Researcher: The target is the Abasic site processing protein: MEEVDFAPGDDLRPQSMQPIIYTNEAGERQIKMMRWGFKFPDRLLFNARSEGIAQANFWKDAFLTGRGIAPGDAIFEWKKMPEGQKKPKYEITIPGQEPFGMAAVWKLWKNPKTGEREHTFAILTGDPNELVASIHDRMTTFVQPPDYEEYLAGSERLPTHLLRIMPAEEMKVTLVENTPITNTQVGLFDSQ

The starting minibinder is: MTFEEYMEKIELMLPGNSPEELKKIRKKAKKLYEKDPELFKRKYFIFKIFAVEYLGMDEKLFN

Modeller: Every structure and binding outcome here comes from computation, not experiment.

Researcher: Binder Arg42, in helix 3, forms a salt bridge with target Asp73. Does Arg42→Val impair binding?

Modeller: Yes, predicted binding is impaired, so the starting design remains the current lead. No reliable bound arrangement emerges, plausibly because a short, uncharged valine cannot pair with the aspartate.

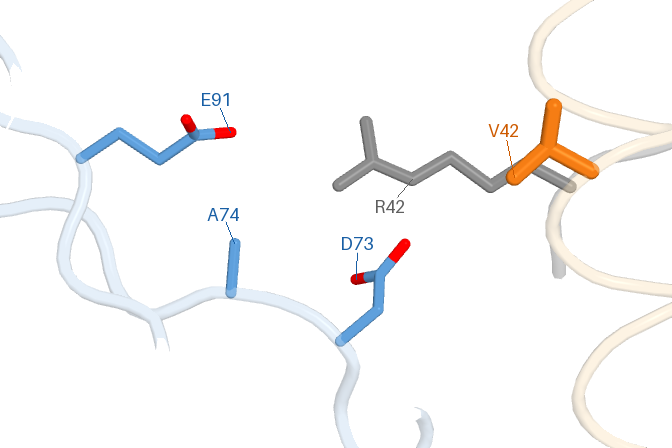
Arg42→Val near target Asp73, Ala74 and Glu91, with the old side chain gray, the new one orange and target residues blue. Dashes in these pictures mark polar contacts in a single prediction; the discussion ignores those that don't recur across predictions.

Researcher: In helix 3, binder Tyr54 rests against target Pro145 and Tyr148, and its backbone hydrogen-bonds to target Arg29. How does Tyr54→Leu affect recognition?

Modeller: Modelled recognition improves, and this candidate becomes the current lead. Leucine keeps the backbone bond and nestles against target Ile21 and Tyr148. A smaller aliphatic side chain may fit this hydrophobic patch better.

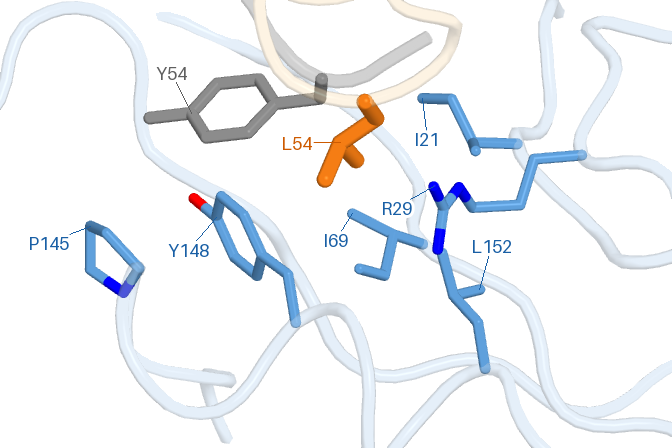
Tyr54→Leu among target Ile21, Arg29, Pro145 and Tyr148.

Researcher: Binder Glu53, in helix 3, has no consistent target contact. How would you categorise Glu53→Pro?

Modeller: Strongly affinity-reducing in the prediction. The binder sits differently, with the proline against target Pro14 and Phe46. Proline lacks the amide hydrogen a helix needs, so it probably distorts helix 3.

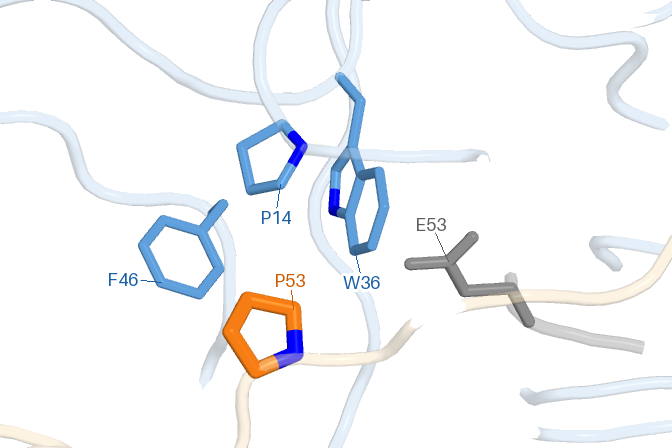
Glu53→Pro near target Pro14, Trp36 and Phe46, with the old binder overlaid on the new pose.

Researcher: Returning to the arginine that pairs with target Asp73, is Arg42→Asn deleterious?

Modeller: Yes, it is predicted to be deleterious. Asparagine finds no lasting partner. Binder Leu14 gains target Met33, but the binder's Asn17, Ile46 and Phe50 lose contact with target Ile31, Pro71 and Tyr148, respectively. Together with valine, this suggests the position needs arginine's reach and charge.

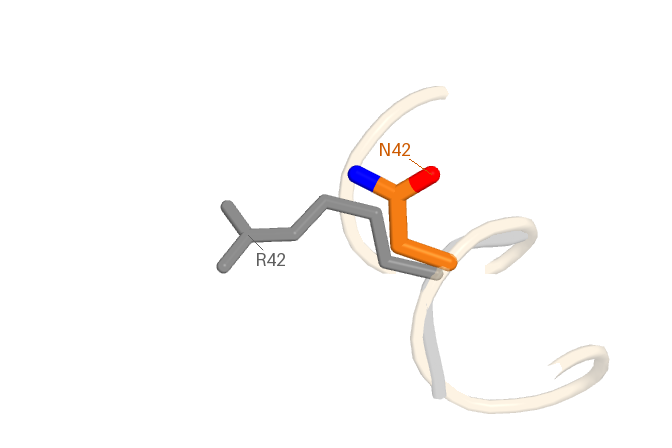
Arg42→Asn, with the old binder overlaid on the new pose and no target residue near enough to draw.

Researcher: Leu14, in the binder's loop, leans on target Ile31. Would Leu14→Pro compromise the binder's hold?

Modeller: Yes, the computed hold weakens. The binder shifts, and proline only grazes target Arg29, Gln30 and Ile31. That isoleucine gains a backbone bond with binder Gly16 but loses binder Asn17 and Leu55. Proline's rigid ring may reshape the loop while offering less packing surface.

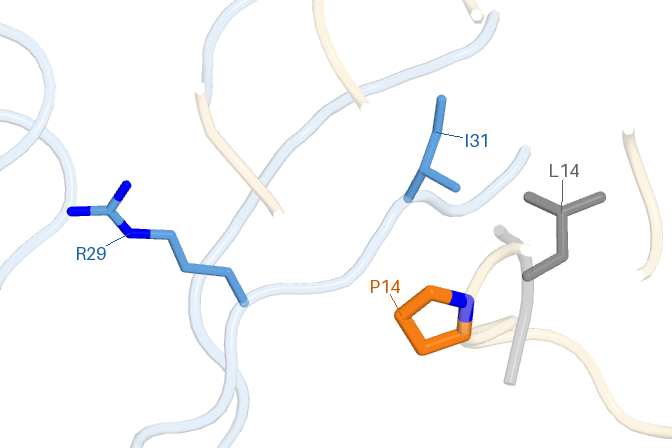
Leu14→Pro beside target Arg29 and Ile31.

Researcher: The backbone of binder Gly16, in the loop, hydrogen-bonds to target Lys32, while binder Ile49, in helix 3, touches target Pro99. Any binding benefit from Gly16→Ser with Ile49→Glu?

Modeller: None; the pair is a predicted liability. Serine keeps the backbone bond and adds hydrogen bonds to target Tyr22 and Gln30, though binder Asn17 loses its bond to target Ile31. Glutamate still touches target Pro99. A charge may suit that nonpolar ring poorly, or the loop may need glycine's flexibility, but neither mutation is isolated.

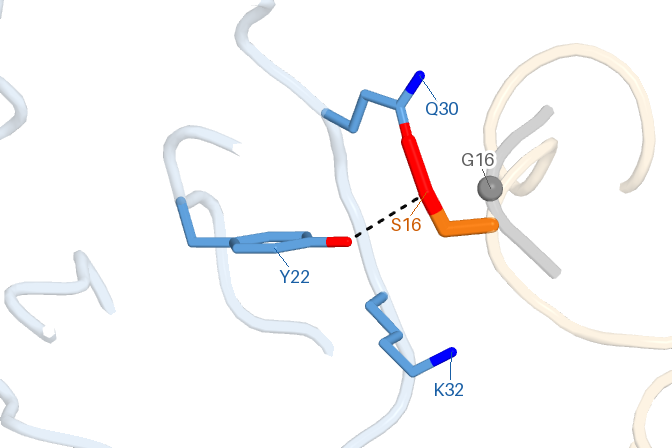
Gly16→Ser with target Tyr22, Gln30 and Lys32.

Researcher: In the current lead's loop, Asn17 hydrogen-bonds to the backbone of target Ile31. Does Asn17→Phe impair binding?

Modeller: Yes, predicted binding is severely impaired. The binder cannot be placed with confidence. Phenylalanine's side chain cannot make that bond, and its bulk probably crowds the target strand.

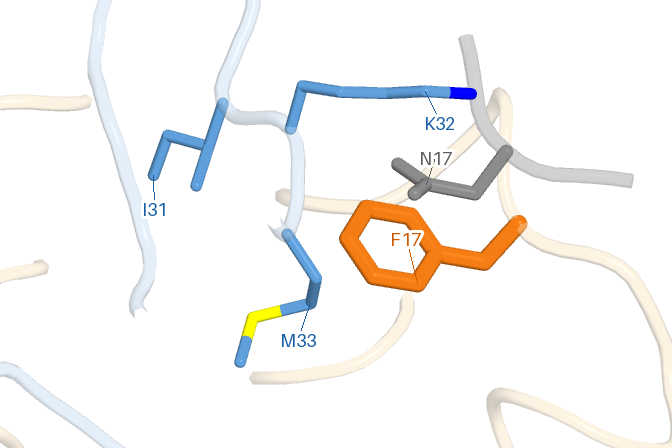
Asn17→Phe alongside target Ile31, Lys32 and Met33.

Researcher: Binder Pro15, in the loop, just brushes target Gln30, and binder Lys28, in helix 2, has no stable target partner. What do Pro15→Thr and Lys28→Met together do to recognition?

Modeller: Recognition is predicted to improve, and both join the current lead. The binder shifts: threonine hydrogen-bonds with target Gln30 and the backbone of target Ile31, while methionine meets target Met17. Binder Gly16 now bonds to target Ile31 as binder Asn17 lets go, and binder Leu14 reaches target Met33. Better backbone pairing and added hydrophobic contact could each contribute, so neither mutation gets sole credit.

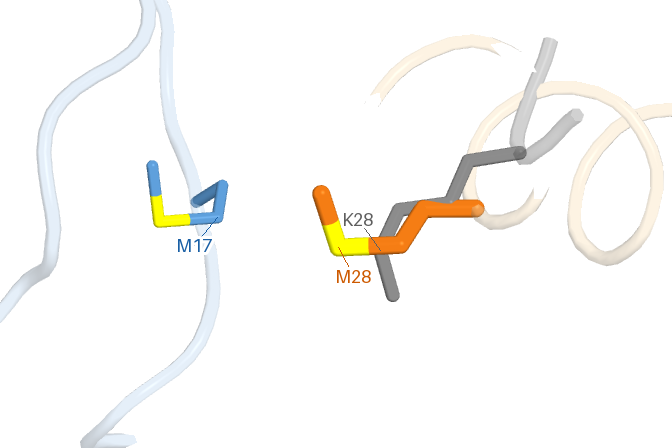
Lys28→Met next to target Met17.

Researcher: Binder Lys35, in helix 2, makes no persistent target contact. Is Lys35→Asp affinity-enhancing, affinity-reducing or affinity-neutral?

Modeller: Affinity-neutral, as modelled, so the current lead keeps lysine. Aspartate also stays unengaged, which probably explains why reversing the charge matters little.

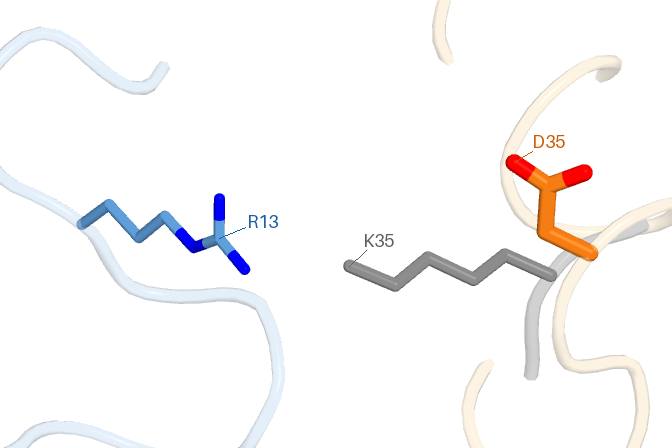
Lys35→Asp with target Arg13.

Researcher: Binder Leu54 now touches target Tyr148 and bonds through its backbone to target Arg29. Is the reversal Leu54→Tyr deleterious?

Modeller: Yes, deleterious to computed binding, so leucine stays. Tyrosine keeps those contacts and regains target Pro145, but binder Phe47 loses target Ile31. The larger ring may disturb how helix 3 settles.

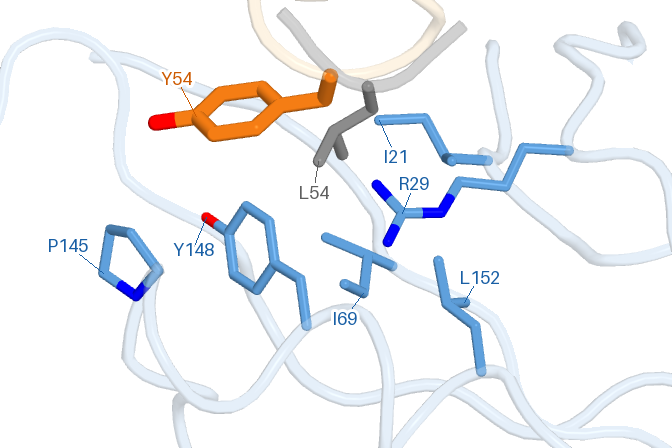
Leu54→Tyr among target Ile21, Arg29, Pro145 and Tyr148.

Researcher: Binder Phe50, in helix 3, sits among target Ile21, Pro71, Pro99 and Tyr148. Would Phe50→Tyr compromise the hold?

Modeller: Yes, the hold is expected to loosen. Tyrosine touches target Pro19, Pro71 and Pro99 and hydrogen-bonds to the Pro71 backbone, but leaves target Ile21 and Tyr148. Binder Arg42 also loses its salt bridge. Accommodating the hydroxyl seems to cost more than the new bond returns.

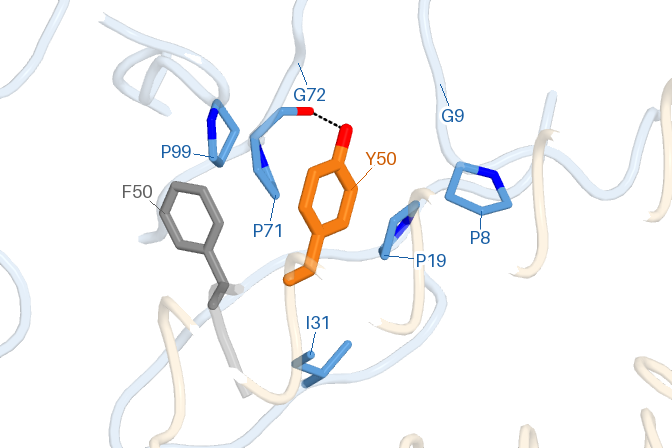
Phe50→Tyr with target Pro19, Pro71 and Pro99.

Researcher: In helix 3, binder Phe47 lies against target Pro19 and Ile31, while binder Leu54 contacts target Arg29 and Tyr148. Any benefit from Phe47→Ser with Leu54→Arg?

Modeller: None; this candidate is a large predicted liability. The binder shifts, serine holds no steady contact, and arginine only skims target Pro145 and Tyr148. Binder Thr15 and Leu55 also stop packing against target Gln30. Making both hydrophobic positions polar is the likely cause, though their shares cannot be separated.

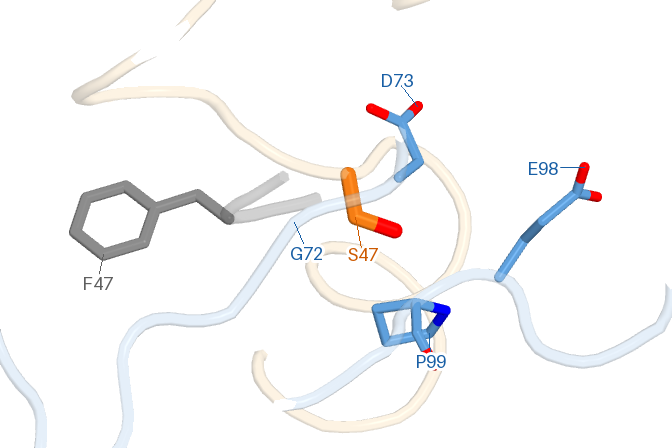
Phe47→Ser with target Gly72, Asp73, Glu98 and Pro99, the old binder overlaid on the new pose.

Researcher: Binder Phe50 still occupies the patch around target Ile21, Pro71, Pro99 and Tyr148. Does Phe50→Asn impair binding?

Modeller: Yes, modelled binding falls sharply, and no dependable pose appears. Asparagine is probably too small and polar. Considering tyrosine as well, this site seems to prefer a large, wholly nonpolar side chain.

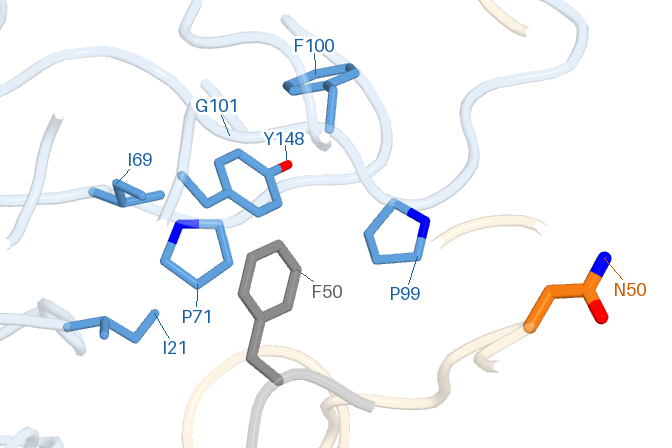
Phe50→Asn among target Ile21, Pro71, Pro99 and Tyr148, with the variant overlaid on the earlier pose.

Researcher: Given binder Phe47's contacts with target Pro19 and Ile31, how does Phe47→Leu affect recognition?

Modeller: Predicted recognition improves greatly, making this candidate the current lead. Leucine touches the same residues, so the contacts do not explain the gain. It may simply fit the space more comfortably while remaining hydrophobic.

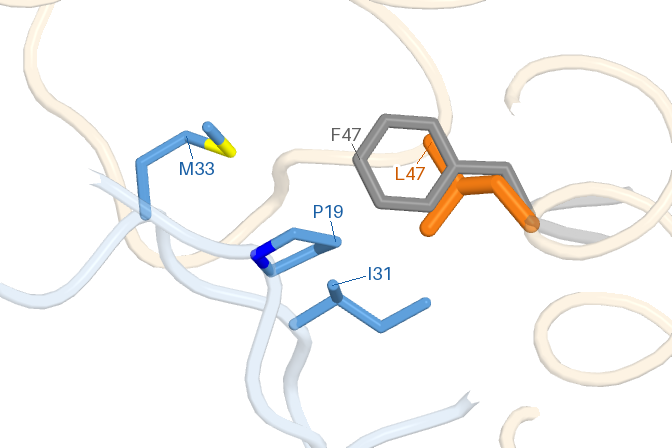
Phe47→Leu beside target Pro19, Ile31 and Met33.

Researcher: Binder Lys43, in helix 3, scarcely reaches target Gln18. Which category fits Lys43→Thr?

Modeller: Affinity-neutral in the prediction, and lysine stays. Threonine has no regular partner, and binder Leu47 loses target Ile31 without evident cost. Lysine's glancing contact probably contributes little.

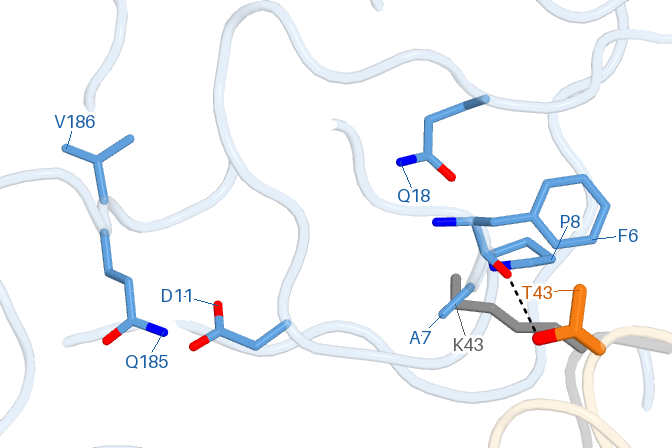
Lys43→Thr near target Phe6, Ala7, Pro8 and Gln18.

Researcher: Binder Asn17 now rests on target Lys32 and hydrogen-bonds to the backbone of target Met33. Binder Ala51, in helix 3, lightly touches target Ile31. Is Asn17→His with Ala51→Gly deleterious?

Modeller: Yes, it is predicted to be highly deleterious, leaving the binder's placement uncertain. Histidine may not reproduce asparagine's bonding geometry, and glycine may loosen the helix; either or both could be responsible.

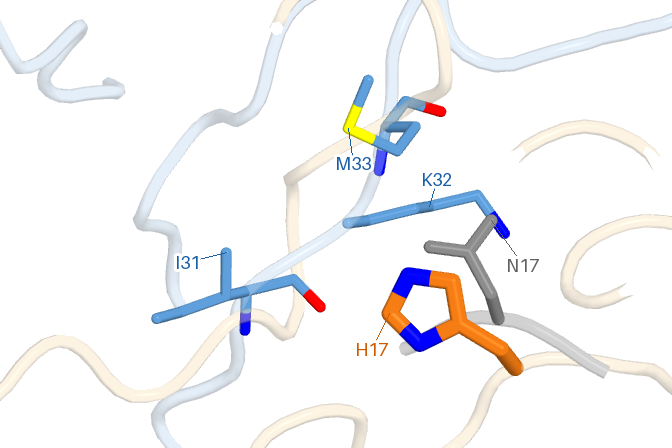
Asn17→His alongside target Ile31, Lys32 and Met33, with the variant overlaid on the earlier pose.

Researcher: Which design ranks best overall?

Modeller: The one carrying Pro15→Thr, Lys28→Met, Phe47→Leu and Tyr54→Leu, whose predicted binding is far better than the start's: MTFEEYMEKIELMLTGNSPEELKKIRKMAKKLYEKDPELFKRKYFILKIFAVELLGMDEKLFN

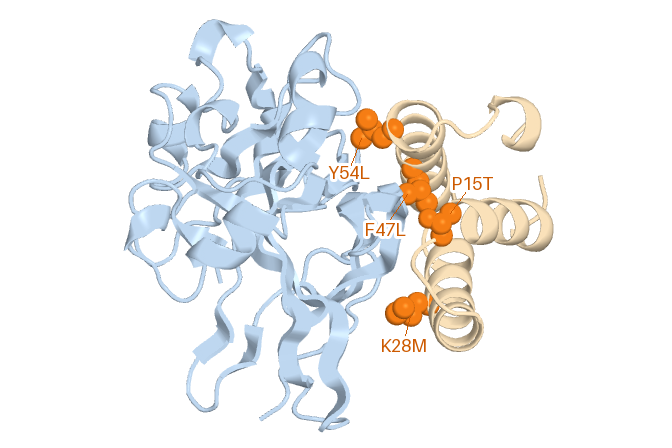
The whole final complex, with the target pale blue, the binder pale orange and side chains that differ from the start as orange spheres.

Researcher: What does this target want from a binder?

Modeller: The predictions favor a hydrophobic face on binder helix 3. That means phenylalanine at 50 against target Ile21, Pro71, Pro99 and Tyr148, and leucines rather than aromatic rings at 47 and 54. Binder Ile46, Ile49 and Leu55 extend that face, and binder Arg42 supplies a long, positive partner for target Asp73.

They also favor a binder loop of Leu14, Thr15, Gly16 and Asn17 that packs and hydrogen-bonds along the target strand from Gln30 to Met33. Binder helix 2 adds Glu21 pairing with target Lys32, and Ile25 and Met28 against target Met33 and Met17, although binder Thr15 and Met28 are supported only as a pair.

Binder positions 35 and 43 appear tolerant. The predictions disfavor proline at 14 or 53, short neutral residues at 42, a bulky ring at 17, and polar groups on the hydrophobic face, even when they add a hydrogen bond.